The surface this binder covers is mostly a stretch of β-strands with loops at its edges, where leucine and proline side chains lie among threonines and charged residues. It belongs to a copper resistance CopC family protein from Rhodobacterales, and an 81-residue minibinder lays its second and fourth helices across it.

Target sequence: MLKPLRRRTALLALAFCLAVPAFAHSKKEASSPADGATLSAAPEVITLTFDKPTTVTSIRLTGSDGTDHEVERRSPLTPATTFEATPAAIPAGSYIIEWRGLAEDGHPLQGTVSFSIQ

Starting binder: VRRRRRRRRYRNKYIRQQLQILQDLIEAMREEGRENAERAEELLRQAEKLIEELEEREEDEEEIREALRKYAALFLRIVQQ

A model of the two together, with the target as the first chain:
């Protein structure tokens, strides 16, 4: 049944690609911690990387228990392809980073990054 | 007249997201002690008024999205001053 599986995989990949408008606006390309990462220690810096200059307007760090943790912006409030922030010292557990931003042409962006610390 | 327009929910998801992002931007400017945060707040009020006018004229959602996009781009220019 490889054909049904390959067709579903191709459909999902194609639908995902087609669902993103191909205009002159940004998207997140990468993060540190990587989405889904398991870390051995609390990260000293959160990094978000974009394909085009983006202004990150909000970042929040929340534990799976609902606790909000402090995150201090390092990056200036200007368009850039890399954004950095310093999180509070956080214990072992599961976490979600929620972020929002603007592309240079005014399109809104947002997303999440999940990670855990053992 | 509900001059405040009764904290409307803005059923359109795009409008809610964009307005939240502009509010985030103003808050970030204030945390940095930016003197131009006041200009950014005025621009937000103008954007809200524009949305109200477009809704009154029954403009479609695409026109509202484009107007908000243009206002967000102006916010970024203010931030860079």

All structures and binding effects here are computed, and would need experiments to confirm them. Each mutant is made from the best binder so far, the incumbent, and compared with it.

On a budget that covers only improvements, does E32Y qualify? Binder Glu32, on helix 2, grazes target Arg73 and Leu77.

Result: It doesn't; predicted binding goes down. The tyrosine rests on Arg73, while binder Asp24 loses its hydrogen bond to target Thr57. The ring may fit this edge awkwardly.

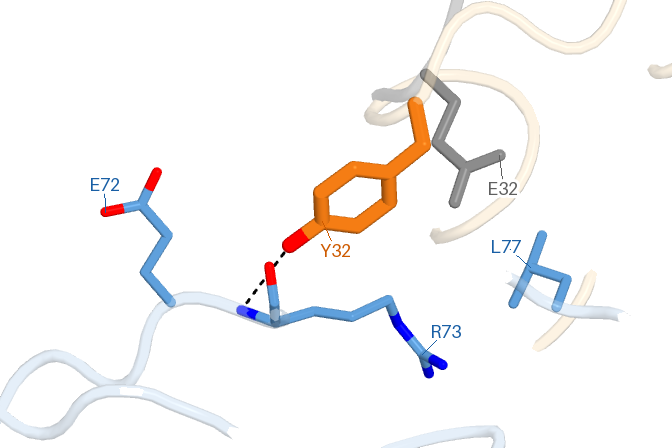
E32Y near target Arg73 and Leu77, with the old side chain gray, the new one orange and target residues blue. Each close-up shows one of several predicted models, with close polar atoms joined by dashes; the text goes by what most predictions agree on, which may be fewer bonds.

Is the I21N, L25H, V79Y mutant a stronger binder? Binder Ile21 nestles among target Thr57, Arg100, Gly101, Leu102 and Pro108. Binder Leu25 touches target Thr57, and binder Val79 meets target Leu77.

Result: No, it's predicted to be far weaker, with no reliable docking position. Burying a polar asparagine at the center is a plausible cause, though untested alone.

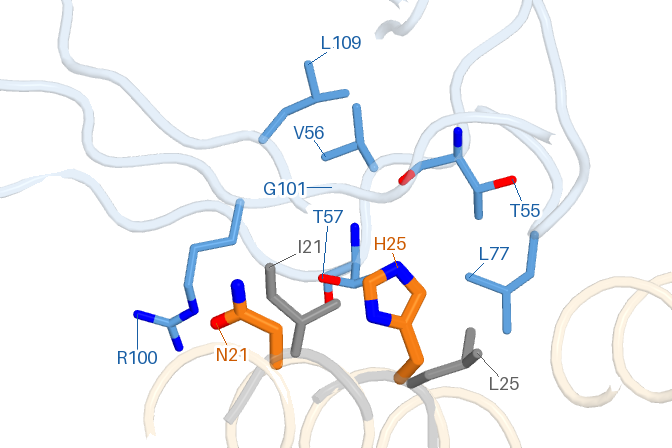
I21N and L25H overlaid on the earlier pose, near target Thr57, Leu77 and Arg100.

Do Q18T, R34F and V79A favor binding or disfavor it? Binder Gln18 hydrogen-bonds to the backbone of target Gly106 and lies against Pro108. Binder Arg34, in a loop, brushes target Leu77, which Val79 also contacts.

Result: Neither, the prediction suggests. Thr18 keeps the Pro108 contact, Phe34 still only skims Leu77, and Ala79 still reaches it. The Gln18 and Asp24 hydrogen bonds both go, so neither looks essential.

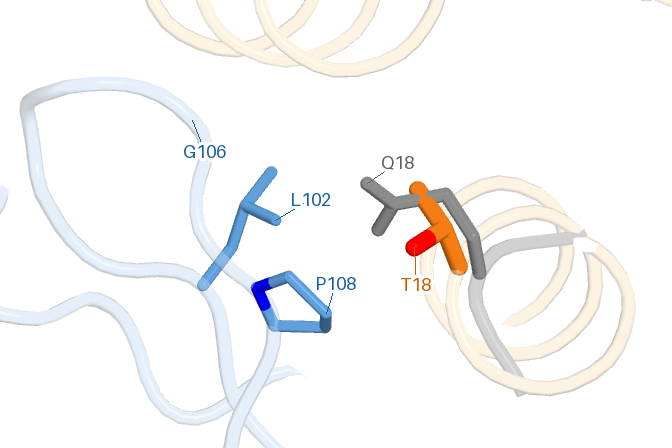
Q18T beside target Leu102, Gly106 and Pro108.

Is binding better after E32L, or not? Again the starting point is binder Glu32, just within reach of target Arg73 and Leu77.

Result: Not better; predicted binding is about unchanged. Leucine settles against Leu77, but a hydrophobic contact this peripheral apparently adds little.

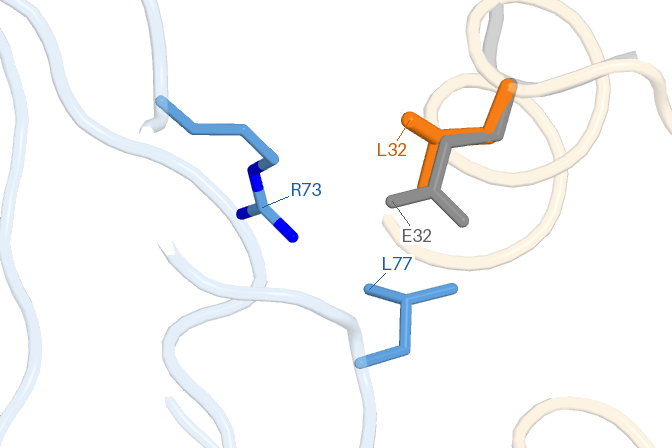
E32L beside target Arg73 and Leu77.

Would Q17S, I21F and E32W together earn a place in the budget? Binder Gln17 grazes target Gln110, binder Ile21 fills the central site, and binder Glu32 sits at the edge.

Result: They wouldn't; predicted binding drops steeply, and no dependable pose emerges. Phenylalanine may be too large for the isoleucine's space, but the other mutations could also be responsible.

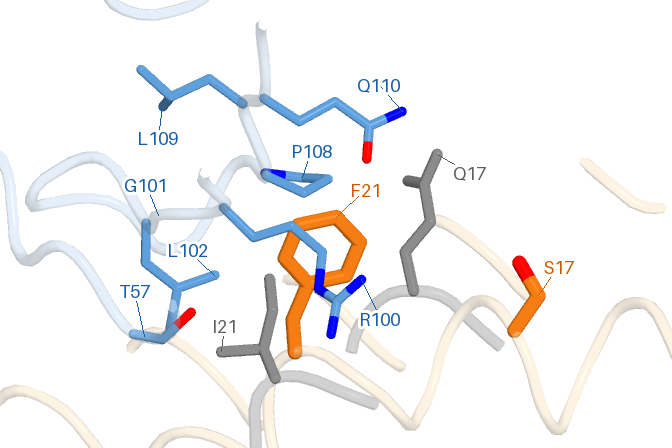
I21F and Q17S near target Arg100, Leu102, Pro108 and Gln110.

Does L25H alone make a stronger binder? Binder Leu25 leans on target Thr57.

Result: Yes, it's predicted to be stronger, and becomes the incumbent. His25 touches both Thr57 and target Leu77. Binder Arg34 now packs against Leu77 and hydrogen-bonds to its backbone, and binder Ala73 meets target Asp105. This rearrangement seems to outweigh the losses: Asp24's hydrogen bond, Val79's contact with Leu77, and binder Leu76's with target Thr55.

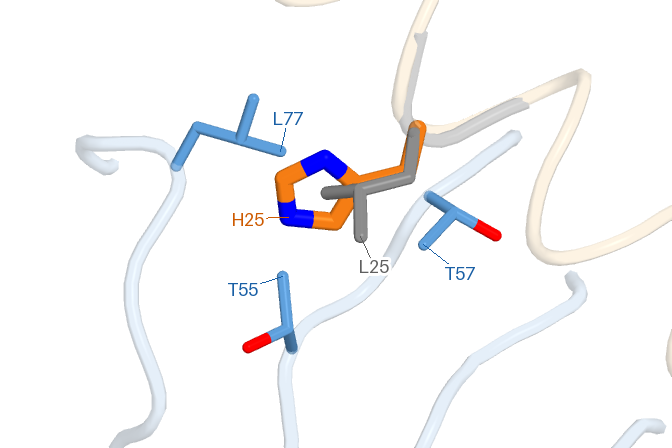
L25H beside target Thr55, Thr57 and Leu77.

Does E31D favor binding or disfavor it? Binder Glu31, on helix 2, has no lasting contact with the target.

Result: It strongly disfavors predicted binding, leaving no trustworthy pose. Contacts don't explain this, though aspartate's poorer fit in helices might.

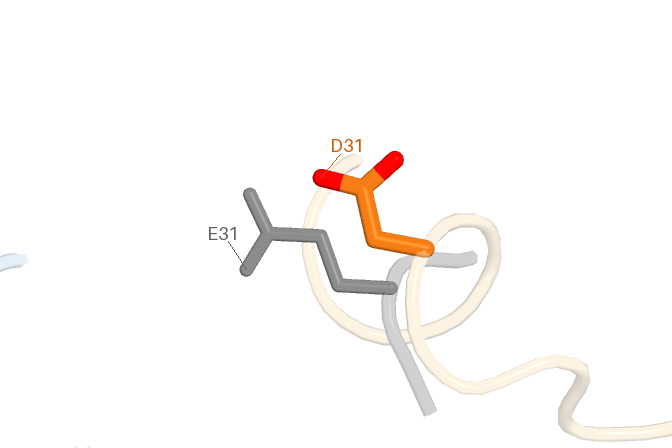
E31D overlaid on the earlier pose, with no target residue close enough to draw.

Is binding better after L76F, or not? Binder Leu76, on helix 4, sits against target Leu102 and Glu104.

Result: Not better; it's predicted to be much worse, with the binder's placement uncertain. Phenylalanine is also hydrophobic, so its size and rigid shape are the likelier problem.

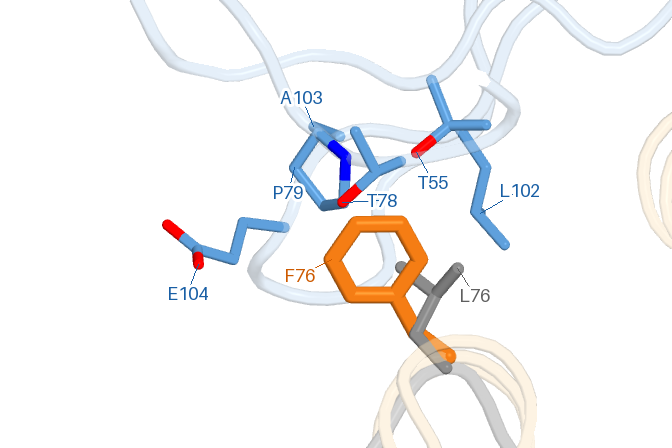
L76F overlaid on the earlier pose, near target Thr55, Leu102 and Glu104.

If only gains are affordable, do Q18V, H25I and R69D qualify? Binder Gln18 bonds to target Gly106, and binder His25 spans target Thr57 and Leu77. Binder Arg69 hydrogen-bonds to the backbone of target Asp105 and lies along Gly106 and His107.

Result: They don't; predicted binding falls sharply. Val18 retains only target Pro108, Ile25 only Thr57, and Asp69 has no steady partner. An acid may be unwelcome near the target's Glu104 and Asp105, though the blame cannot be separated.

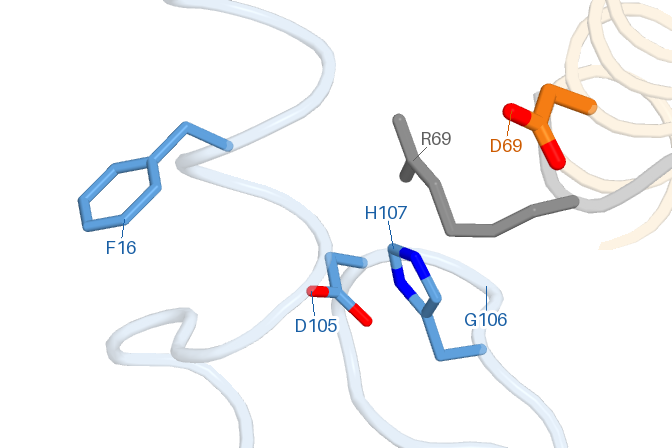
R69D near target Asp105, Gly106 and His107.

Is the Q20F mutant a stronger binder? Binder Gln20 rests against target Arg100.

Result: No, it's predicted to be much weaker. Phe20 finds no stable contact, and binder Gln17 loses its packing on target Gln110. The bulky ring perhaps disturbs how helix 2 lies.

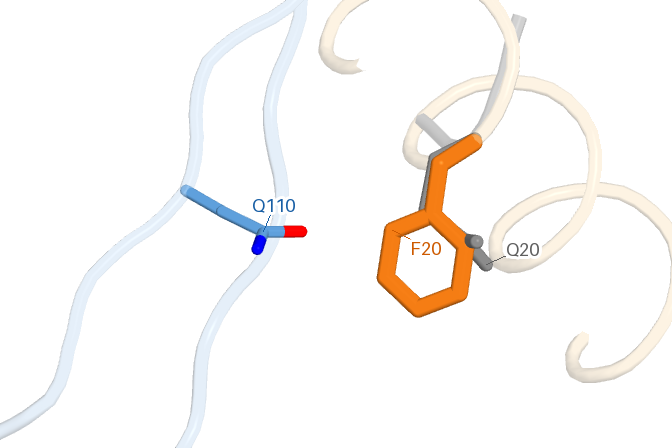
Q20F with target Gln110.

Does Q17R favor binding or disfavor it? In the incumbent, binder Gln17 lies against target Pro108 and Gln110.

Result: It heavily disfavors predicted binding, and no convincing pose remains. A positive charge near target Arg100 could be the trouble.

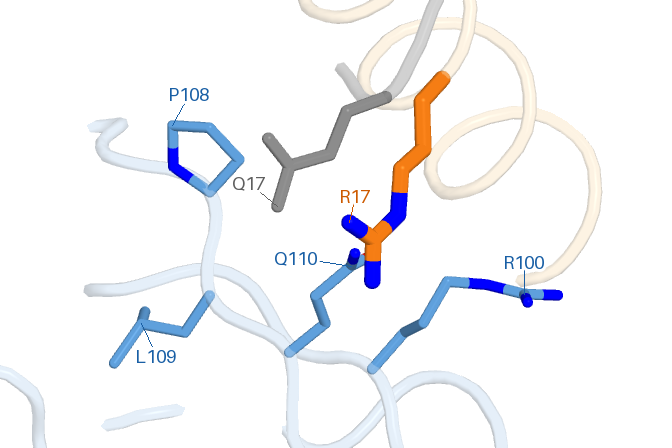
Q17R overlaid on the earlier pose, near target Arg100, Pro108 and Gln110.

Is binding better after V1E, K70V and A72M, or not? Binder Val1 and Lys70 make no steady target contact, while binder Ala72 tucks against target Leu102 and Gly106.

Result: Not better; the prediction is far worse, without a settled pose. Methionine may overfill the alanine's space, although this mutant doesn't isolate it.

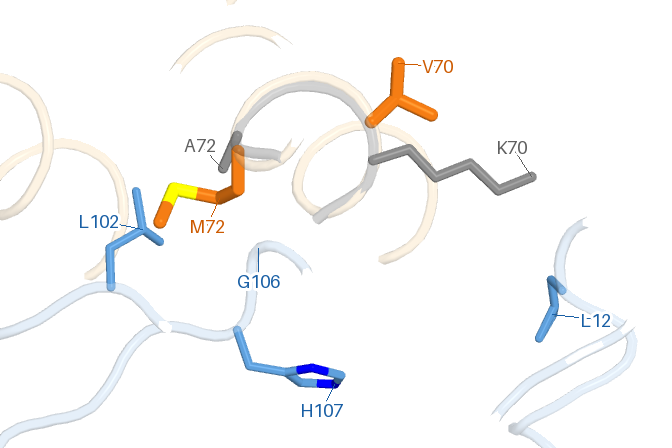
A72M and K70V overlaid on the earlier pose, near target Leu102, Gly106 and His107.

Are Q17M, E62L and E66I worth a share of the budget? Binder Gln17 contacts target Pro108 and Gln110, while binder Glu62 and Glu66, on helix 4, have no regular target partners.

Result: They are; predicted binding goes up, and all three join the incumbent. Met17 keeps the same neighbors, Leu62 and Ile66 stay off the interface, and binder Gln80 gains a hydrogen bond to target Thr78. Methionine may suit the nonpolar proline ring, but the helix 4 mutations could be helping indirectly.

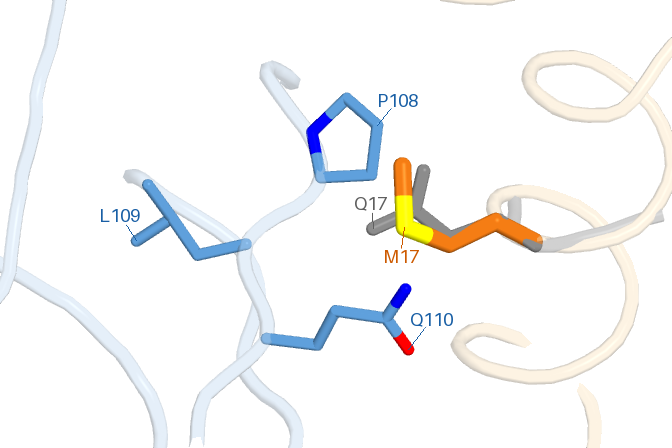
Q17M beside target Pro108, Leu109 and Gln110.

Is the reversion H25L a stronger binder? Binder His25 touches target Thr57 and Leu77.

Result: No, it's predicted to be weaker. Leucine reaches both residues, and binder Asp24 and Val79 regain their old contacts, but binder Met29 and Arg34 let go of Leu77. Histidine's value probably lies in how it positions its neighbors.

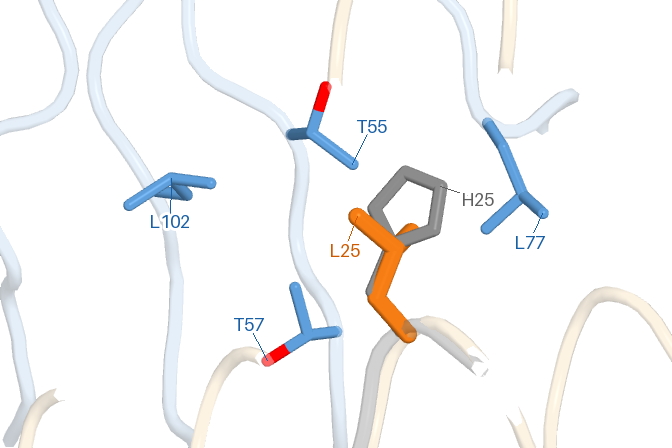
H25L beside target Thr57, Leu77 and Leu102.

Do Q20D, E32L and A73R favor binding or disfavor it? Binder Gln20 contacts target Arg100, binder Glu32 skims target Arg73 and Leu77, and binder Ala73 meets target Asp105.

Result: They disfavor predicted binding. Asp20 hardly reaches Arg100, Leu32 touches Leu77, and the binder's new Arg73 contacts Asp105 without forming a salt bridge. Binder Arg34 and Gln80 lose packing on target Leu77 and Thr78, which may contribute.

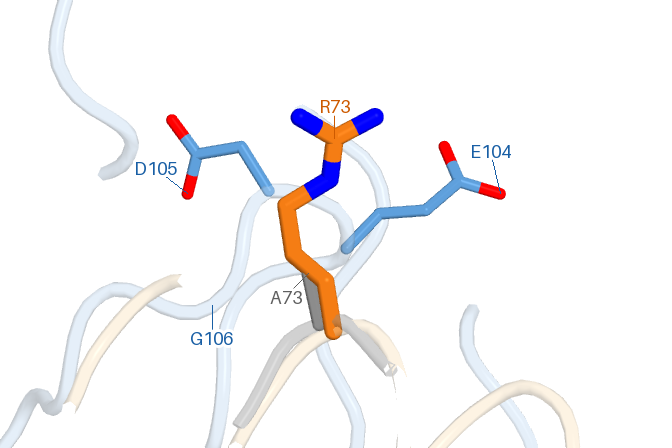
A73R beside target Glu104, Asp105 and Gly106.

Is binding better after E32L alone on this incumbent, or not? Binder Glu32 still just brushes target Arg73 and Leu77.

Result: Not better; the prediction is essentially unchanged. Leu32 gains packing on Leu77 as binder Arg34 loses it, and binder Gln80 shifts from target Thr78 to Pro79. It looks like an even trade.

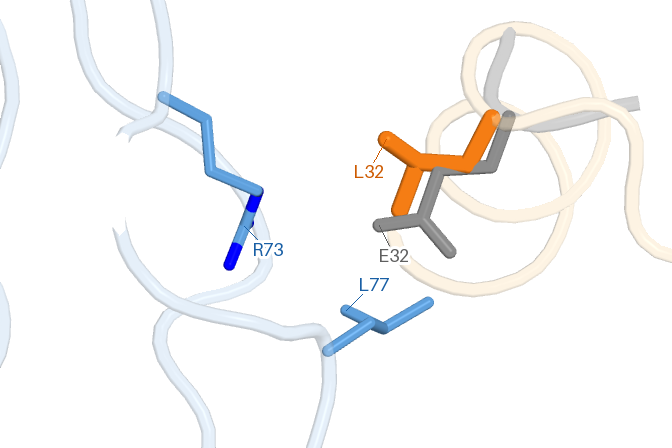
E32L near target Arg73 and Leu77.

With spending limited to improvements, do R65Q, I78L and V79A qualify? None of these helix 4 residues steadily touches the target in the incumbent.

Result: They don't; predicted binding goes down. Their replacements also stay clear, while binder Gln80 loses packing on target Thr78 and binder Asp24 gains a hydrogen bond to target Ser58. The contacts offer no clear explanation.

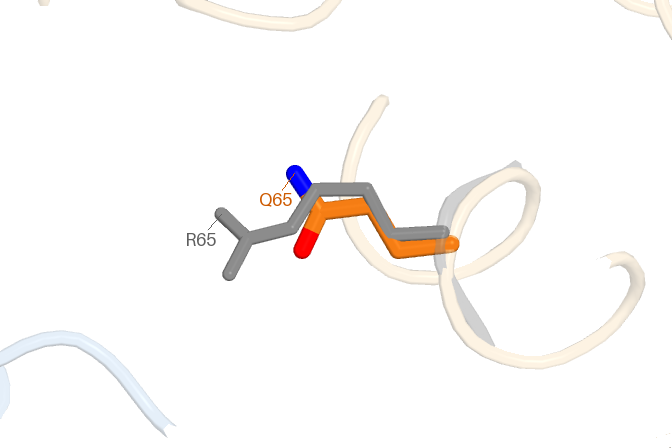
R65Q, with no target residue close enough to draw.

Is the V1S, Q18T, Q20D mutant a stronger binder? Binder Val1 is off the interface, binder Gln18 contacts target Gly106 and Pro108, and binder Gln20 meets target Arg100.

Result: No, it's predicted to bind about as well. Ser1 stays away, Thr18 holds Pro108 without the Gly106 hydrogen bond, and Asp20 only grazes Arg100. Binder Arg3 approaches that like-charged arginine, while binder Asp24 bonds to target Ser58. Small gains and losses may cancel.

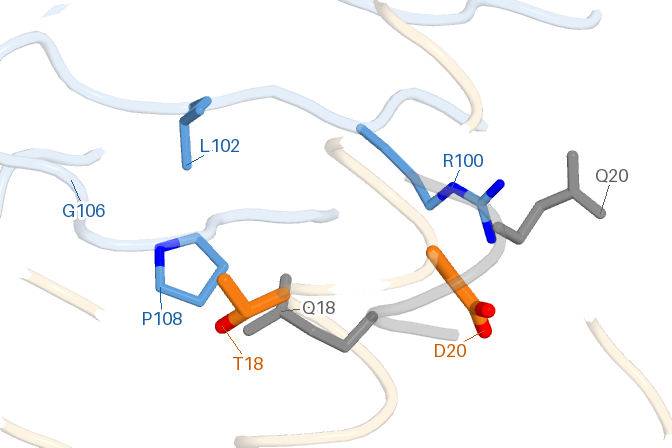
Q18T and Q20D near target Arg100, Gly106 and Pro108.

The best design overall carries Q17M, L25H, E62L and E66I. It is predicted to bind better than the starting binder, with a confidently modeled interface.

Final binder: VRRRRRRRRYRNKYIRMQLQILQDHIEAMREEGRENAERAEELLRQAEKLIEELEEREEDELEIRIALRKYAALFLRIVQQ

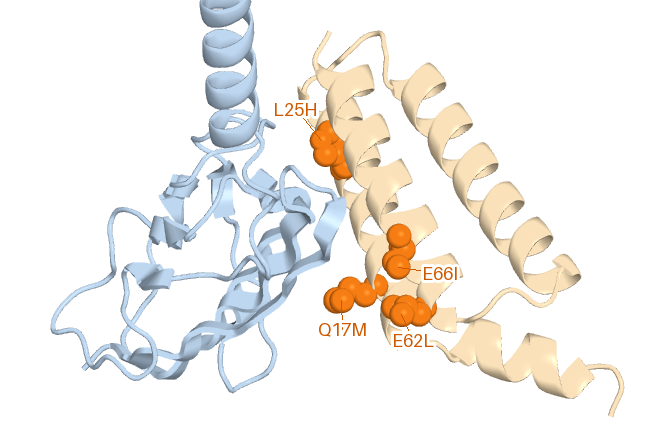
The final complex, with the target pale blue, the binder pale orange and mutated side chains as orange spheres.

What does this target want? The predictions favor compact nonpolar side chains around target Leu102 and Pro108, supplied by binder Ile21, Ala72 and Leu76, with Tyr14 and Met17 also covering the proline. Binder Asp24 makes a salt bridge with target Arg100, and binder Arg69 lies along target Gly106 and His107. Around target Leu77 and Thr78, they favor histidine at binder position 25, with Arg34 and Gln80 providing hydrogen bonds.

Threonine at binder position 18 and leucine at 32 appear tolerated but bring no predicted gain. The predictions argue against phenylalanine at 20 or 76, tyrosine at 32, arginine at 17 and aspartate at 31. Replacing Ile21, enlarging Ala72 or reversing the charge of Arg69 also looks risky, although those mutations were tried only in combination with others.